Mutating a nanobody against a tail fiber assembly protein

The target was a tail fiber assembly protein from Enterobacteriaceae: MKYYFLDGAFYIDGLNNHIPDNAIEISSDEYHRLFDGQANGKIISAGNDGHPVLQEPIGLTREEEVARGEQKKQSLIDSAMQSISVLQMKLLAGRMLTDAETTRLNAVLDYIDAVQVIDTSTAPDINWPDFPVV

The starting binder was a nanobody: QVQLQESGGGLVQPGGSLRLSCAASGSTSSIRSTGWYRQAPGKQREQVATIYSRGLTGYADSVKGRFTISRDNAKNTVYLQMNSLKPEDTAVYYCNARSPGPGGSQERSWGQGTQVTVSS

The two are predicted to dock like this:
Amino acid sequence: MKYYFLDGAFYIDGLNNHIPDNAIEISSDEYHRLFDGQANGKIISAGNDGHPVLQEPIGLTREEEVARGEQKKQSLIDSAMQSISVLQMKLLAGRMLTDAETTRLNAVLDYIDAVQVIDTSTAPDINWPDFPVV
Amino acid sequence: QVQLQESGGGLVQPGGSLRLSCAASGSTSSIRSTGWYRQAPGKQREQVATIYSRGLTGYADSVKGRFTISRDNAKNTVYLQMNSLKPEDTAVYYCNARSPGPGGSQERSWGQGTQVTVSS
């Protein structure tokens, strides 16, 4: 069988009735090598000469890295807020916290403040503070 | 470092009023909460009232409705307004500030105390 490639698409003589006039002929061995690479997680793309090449998968875009950072930021804040929700309800009810409860409240609130000011534009190189162990 | 100075104690008759002051100096922006404690002779020190970083307040059951804790940030001072005083309120009153410490710990700073005596 004869195999052809143009602009990211493959055509097979005898299977495809229409093959673009400017498609590049590739060998059977090259066709199977490319699809073996794709099955192993690589990307097939057009090379500089128009021939198909295998490349490593493209990583996340800058915008995607920042969005993942923002999602983690919000998740950390939400979890920290949940961890002290009972303490905050006690205060809204006018109850006094124990010394241990006050220590935990202050530590978690400081953690939330520290997370809130983190600049996610440095993604993926973000240093997240540790959640307090108190 | 945070330093605390209490004032405003004294001798009053039952039913009377006093206002205690706790003036803070030093690293006052680090204060997360300030509380009033009291210790009567032969008794353990007990927490009376606390004001937290967001301005919410808590009181011991024995003083609810009679005592009010408040804060003046411009003066770095926390007050305890004590109304309807009873002989049982006789104690040395201490203020305590909580600040961040190393490794996520809390540092506590104590004042020297001010005597409140309610004489029947």

The site was mostly helical, with exposed leucines (target L91, L105, L109), polar residues (T102, T103, N106) and acids (D99, D110, D113), beside a loop carrying G94, M96 and L97. Numbering runs sequentially along each chain and follows no antibody scheme. None of these binders was made or tested; all structures and outcomes are predictions. Each round mutated the working design, the best up to that point.

1. Y to F at position 52 (CDR2) and R to K at position 108 (CDR3) placed the binder above the starting design in predicted binding. Y52 had hydrogen-bonded to the backbone of target L97. Lacking the hydroxyl, F52 kept target L91 and T102 and reached L105 and N106, suggesting that a nonpolar ring suited this patch. K108 preserved the salt bridge to target D99. Binder Y37 and Q47 lost hydrogen bonds, while Y59 gained a backbone one to target G94. Both mutations were kept.

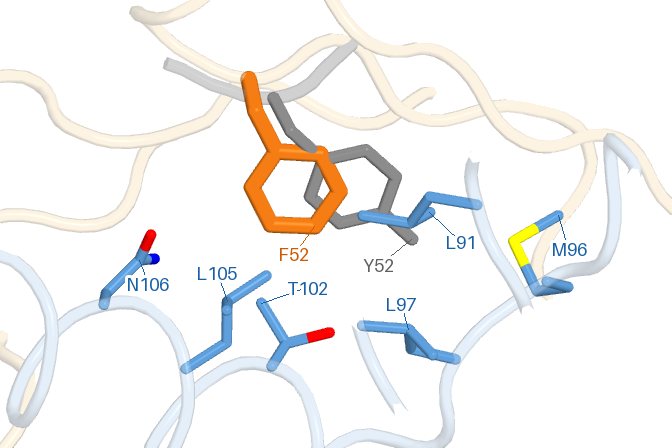
Y to F at position 52, with the old side chain gray, the new one orange, and target L91, L97, T102, L105 and N106 blue. Only one of the repeated predictions is pictured each time, with dashes for its possible hydrogen bonds; some don't hold up in repeat predictions, and the text doesn't count them.

2. With S to P at position 33 (CDR1), and P to N at 100 and K to H at 108 (CDR3), predicted binding was far worse. No reliable pose emerged, and the mutations were dropped. Proline cannot supply the hydrogen bond S33 made to target N106, and a mostly neutral histidine probably paired poorly with target D99.

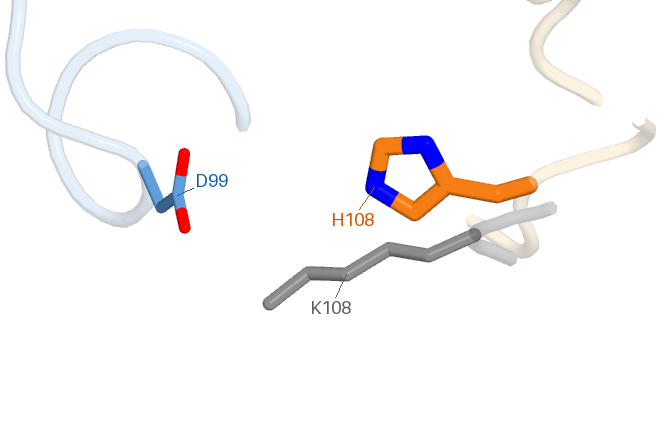
K to H at position 108, beside target D99.

3. With F to L at position 52, T to L at 57 and G to Y at 58, all in CDR2, the binder was predicted to rank far below the working design. It could not be placed with confidence. G58 had lain close to the target's G94 to M96 loop, where tyrosine may not have fitted, but losing the F52 ring could also have mattered.

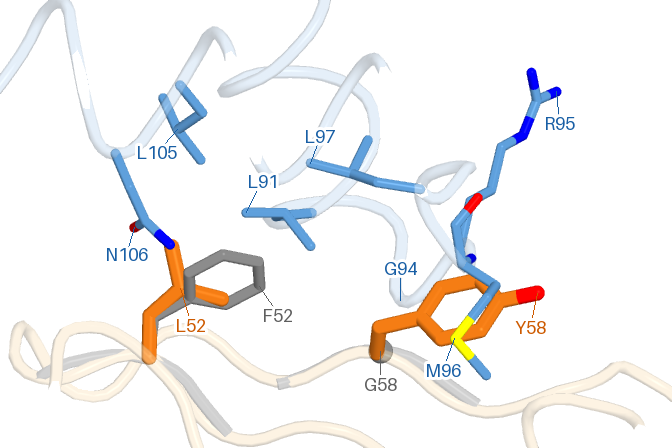
F to L at position 52 and G to Y at 58, laid onto the earlier pose near target L91, G94, M96 and L105.

4. S to K at position 33, F to S at 52 and S to G at 105 (CDR3) put predicted binding far below the working design's. The pose was uncertain. Binder S105 had only grazed the target, so the likelier causes were replacing the F52 ring with a small polar group and crowding target N106 with lysine.

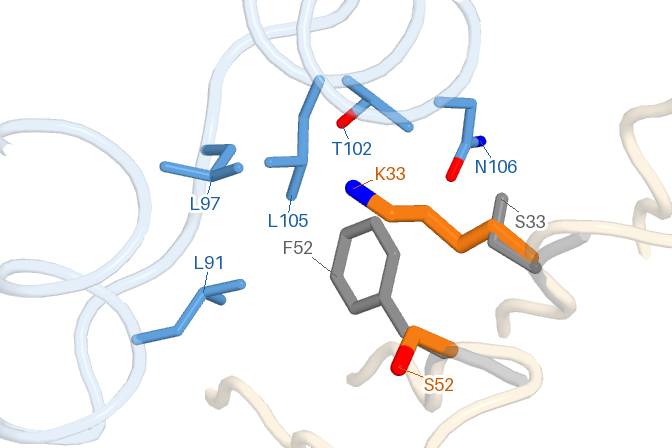
F to S at position 52 and S to K at 33, laid onto the earlier pose near target L91, L105 and N106.

5. With F to L at position 52, T to A at 57 and G to A at 58, the binder was expected to bind worse. L52 held only target L91, giving up T102, L105 and N106. A58 met target M96, but A57 made no steady contact and binder Y59 lost its backbone bond. Leucine seemed too small to cover the patch, although it was not tried alone.

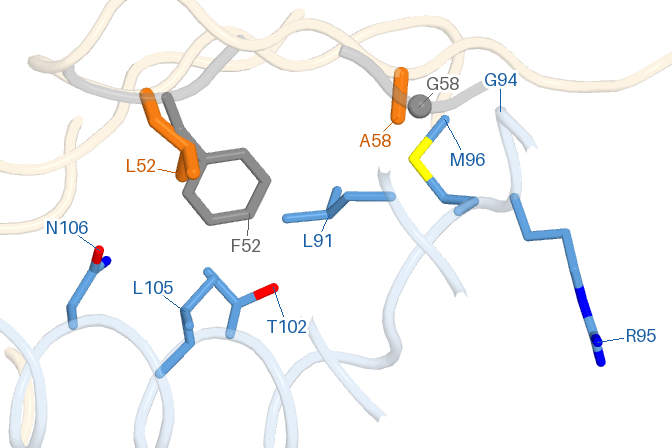
F to L at position 52 and G to A at 58, with target L91, M96, T102, L105 and N106.

6. With G to N at position 104 and Q to S at 106, both in CDR3, the binder ranked below the working design in predicted binding. N104 picked up target P132 and V134. The shorter S106 still touched target T103 but no longer bonded to N106, and binder R98 lost its hydrogen bond to T103. Contact with the target's tail apparently did not compensate.

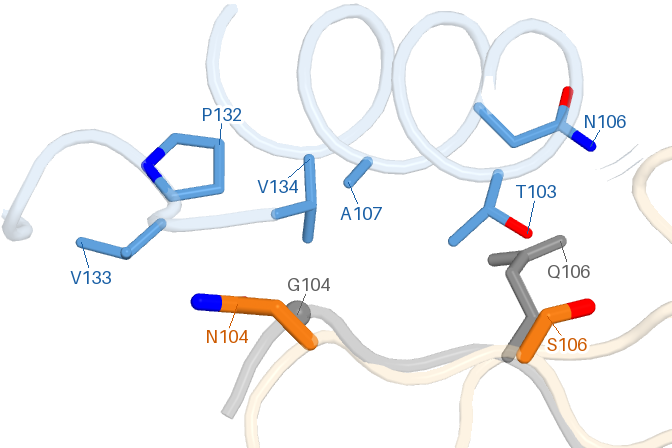
G to N at position 104 and Q to S at 106, with target T103, N106, P132 and V134.

7. S to L at position 33, L to H at 56 (CDR2) and R to E at 98 (CDR3) left modelled binding far below the working design's, with no dependable pose. Each was a plausible cause: L33 could not hydrogen-bond to target N106, H56 brought polarity to target L91, and E98 put an acid where arginine had paired with target D99.

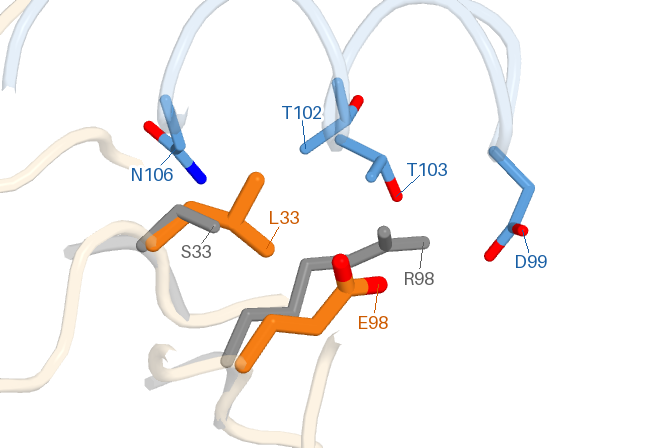
R to E at position 98 and S to L at 33, laid onto the earlier pose near target D99 and N106.

8. With S to K at position 53 (CDR2) and R to W at 98, predicted binding was worse. K53 formed salt bridges to target D110 and D113, where serine had made no steady contact. W98 lay against target D99 and T102 but lacked arginine's salt bridge and hydrogen bonds. In this setting the losses seemed to outweigh the gains.

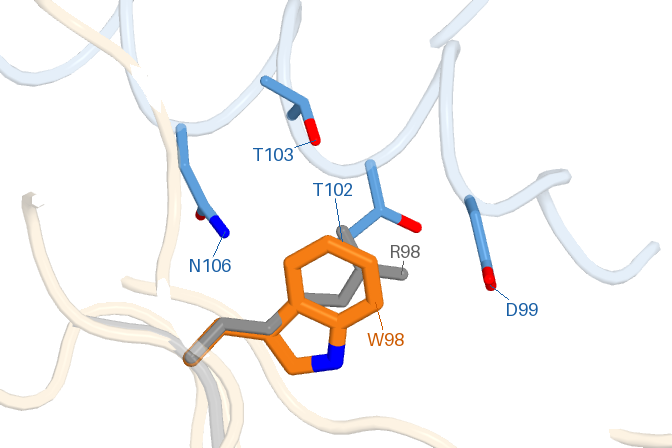
R to W at position 98, with target D99, T102 and T103.

9. With R to H at position 32 (CDR1), T to Q at 57 and P to K at 100, the binder was predicted to fall far below the working design. H32 replaced the salt bridge to target D110 with a hydrogen bond, while Q57 and K100 stayed peripheral. Binder S33, F52 and Q106 all lost interactions with target N106, suggesting a disturbance at the center of the site.

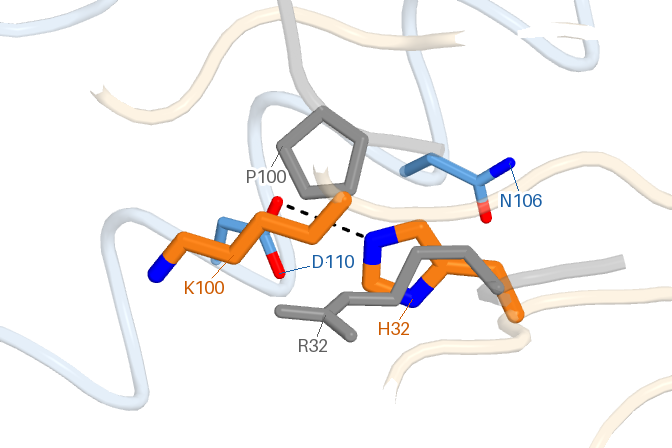
R to H at position 32 and P to K at 100, with target N106 and D110.

10. Y to H at position 59 (CDR2), with G to A at 103 and G to K at 104 (CDR3), placed computed binding far below the working design's. H59 kept the backbone bond to target G94, and A103 and K104 made little or no contact. Binder Y37 regained its bond to target D99, but K108 lost its salt bridge there and Q106 its packing against target N106. The glycines may have let CDR3 adopt the shape those contacts required.

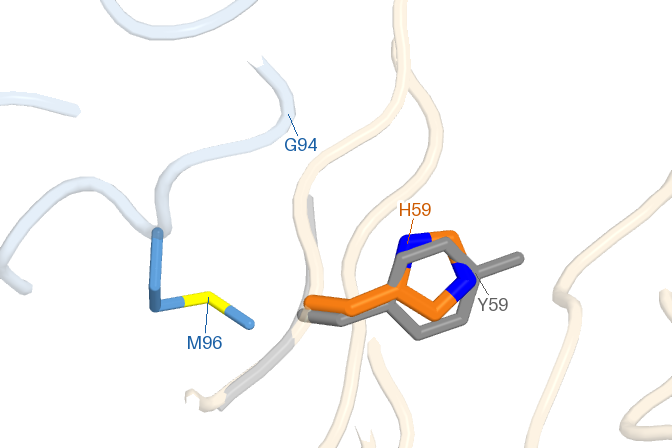
Y to H at position 59, with target G94 and M96.

11. With S to K at position 53, R to F at 54 and Y to V at 59, all in CDR2, the binder was predicted to bind better than the working design, still that of round 1. R54 had touched target L109 and paired with D113. F54 instead covered target L91, L105 and L109, plausibly burying more nonpolar surface. K53 made no steady contact, V59 lost the backbone bond to target G94, and binder Y37 bonded to target D99. All three mutations were carried forward.

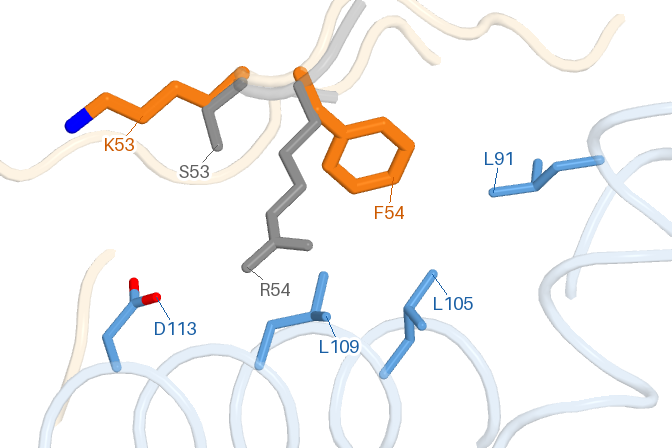
R to F at position 54 and S to K at 53, with target L91, L105, L109 and D113.

12. With T to Y at position 50 (CDR2), T to S at 57 and P to Y at 100, the binder ranked far below the new working design in predicted binding. No trustworthy pose was found. The original residues had only brushed the target, so lost contacts explained little; the tyrosines may have been too bulky.

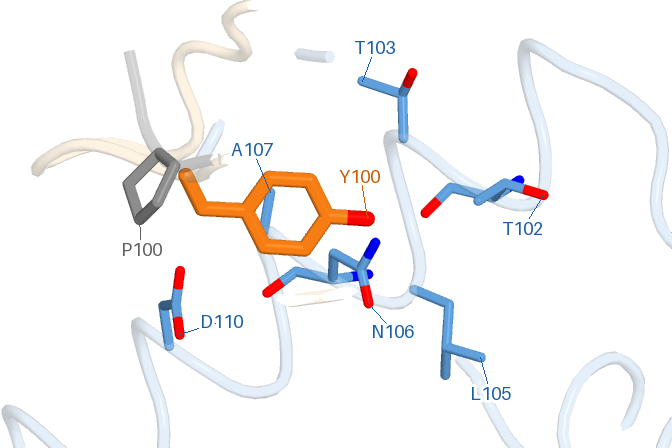
P to Y at position 100, laid onto the earlier pose near target N106, A107 and D110.

13. F to N at position 52, F to I at 54 and Q to H at 106 put predicted binding far below the working design's and left the pose unresolved. The mutations removed both rings from the target's leucines and replaced the amide that bonded to target N106, probably weakening nonpolar and polar contacts together.

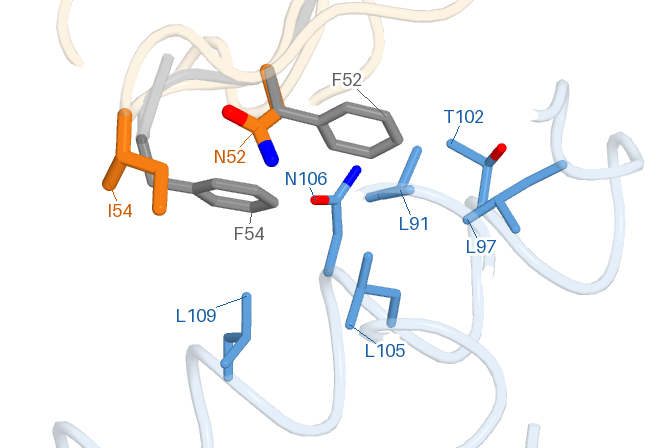
F to N at position 52 and F to I at 54, laid onto the earlier pose near target L91, L105 and L109.

14. With L to Q at position 56, T to G at 57 and Q to P at 106, expected binding was far worse. Q56 only skimmed target L91 and L92, where leucine had packed, and G57 made no steady contact. P106 kept target T103 but, having no side-chain amide, lost N106. New packing of binder A60 against target M96 was apparently too little to offset this.

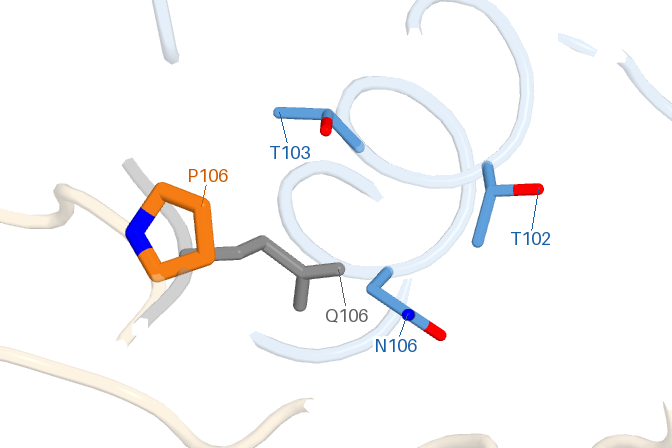
Q to P at position 106, with target T102, T103 and N106.

15. With R to W at position 98, S to V at 99 and P to L at 100, all in CDR3, the binder was predicted to rank above the working design. W98 again gave up arginine's polar bonds and rested on target D99 and T102, while V99 and L100 made little or no contact. Binder K53 now lay along target L109 and bridged to D110 and D113, although Y37, F52 and F54 lost contacts with target D99, T102 and L91, respectively. Because K53 with W98 had fared worse in round 8, their value probably depended on the accompanying mutations. All three mutations were kept.

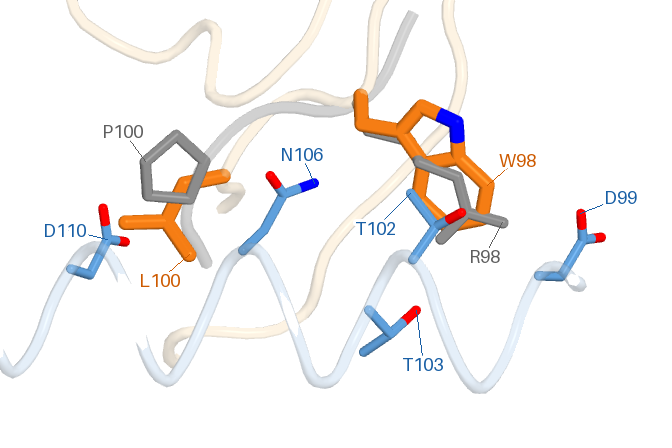
R to W at position 98 and P to L at 100, with target D99, T102 and D110.

16. R to Y at position 32 and L to K at 100 placed modelled binding below that of the new working design. Y32 hydrogen-bonded to target D110, and K100 took over the salt bridge. Binder F54 and L56 gained leucine contacts, but Q47 lost its bond to target L97, and S33 and F52 lost hold of target N106, as in round 9. Relocating the charge apparently did not replace R32.

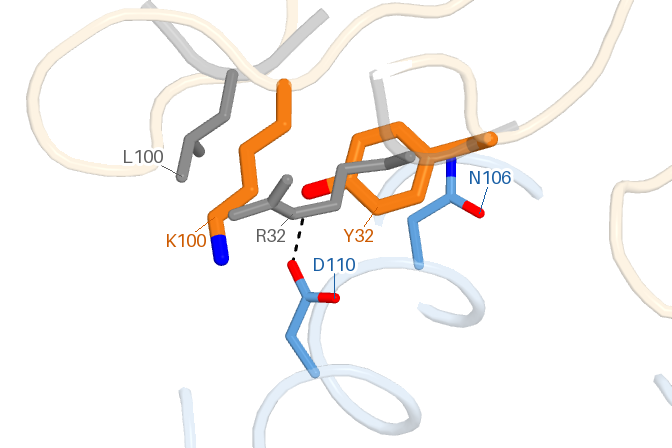
R to Y at position 32 and L to K at 100, with target N106 and D110.

17. With S to D at position 33, K to G at 53 and W to Y at 98, predicted binding was far worse, and no pose was convincing. Glycine removed the lysine that paired with target D110 and D113, while D33 brought negative charge toward an already acidic surface. The effect of the smaller ring at 98 could not be separated from these.

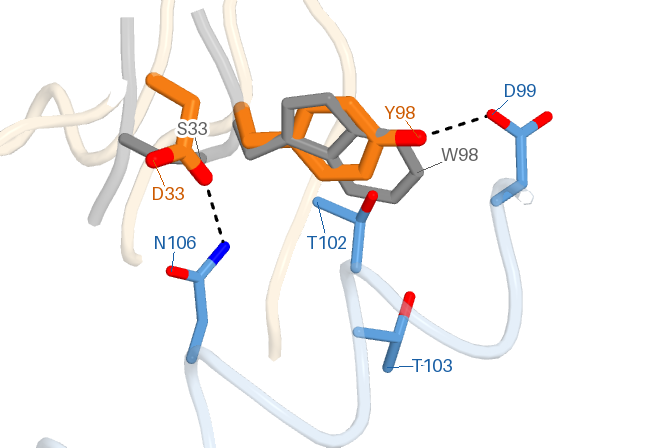
W to Y at position 98 and S to D at 33, laid onto the earlier pose near target D99, T102 and N106.

The best design was that of round 15, which also carried the mutations of rounds 1 and 11. Its predicted binding was far better than the start's, and its interface was confidently modelled.

Final sequence: QVQLQESGGGLVQPGGSLRLSCAASGSTSSIRSTGWYRQAPGKQREQVATIFKFGLTGVADSVKGRFTISRDNAKNTVYLQMNSLKPEDTAVYYCNAWVLGPGGSQEKSWGQGTQVTVSS

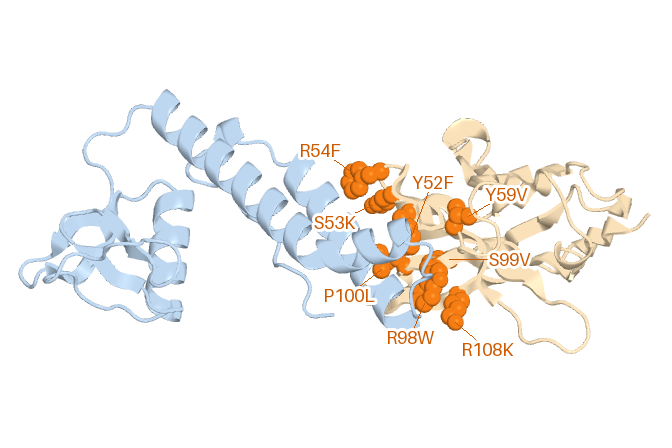
The final complex, with the target pale blue, the binder pale orange and the side chains that differ from the start as orange spheres.

The predictions favored a binder that covered the target's leucines with nonpolar CDR2 side chains: F52 and L56 on target L91 and L105, and F54 on L109 and I112. They also favored positive charges facing the acids, with binder R32 at target D110, K53 at D110 and D113, and K108 at D99. Binder S33 and Q106 supplied hydrogen bonds to target N106, while framework Q47, A60 and D61 held the target's loop. Binder position 98 accepted arginine or, with suitable neighbors, tryptophan.

Since mutations always came in groups, the cautions are inferences. The predictions disfavored designs that removed the ring at binder position 52, replaced R32, S33 or Q106, made 56 polar, or put acids at 33 or 98. They also disfavored adding bulk at 50, 58, 103 or 104, where slight contact with the target did not necessarily mean room for a larger side chain.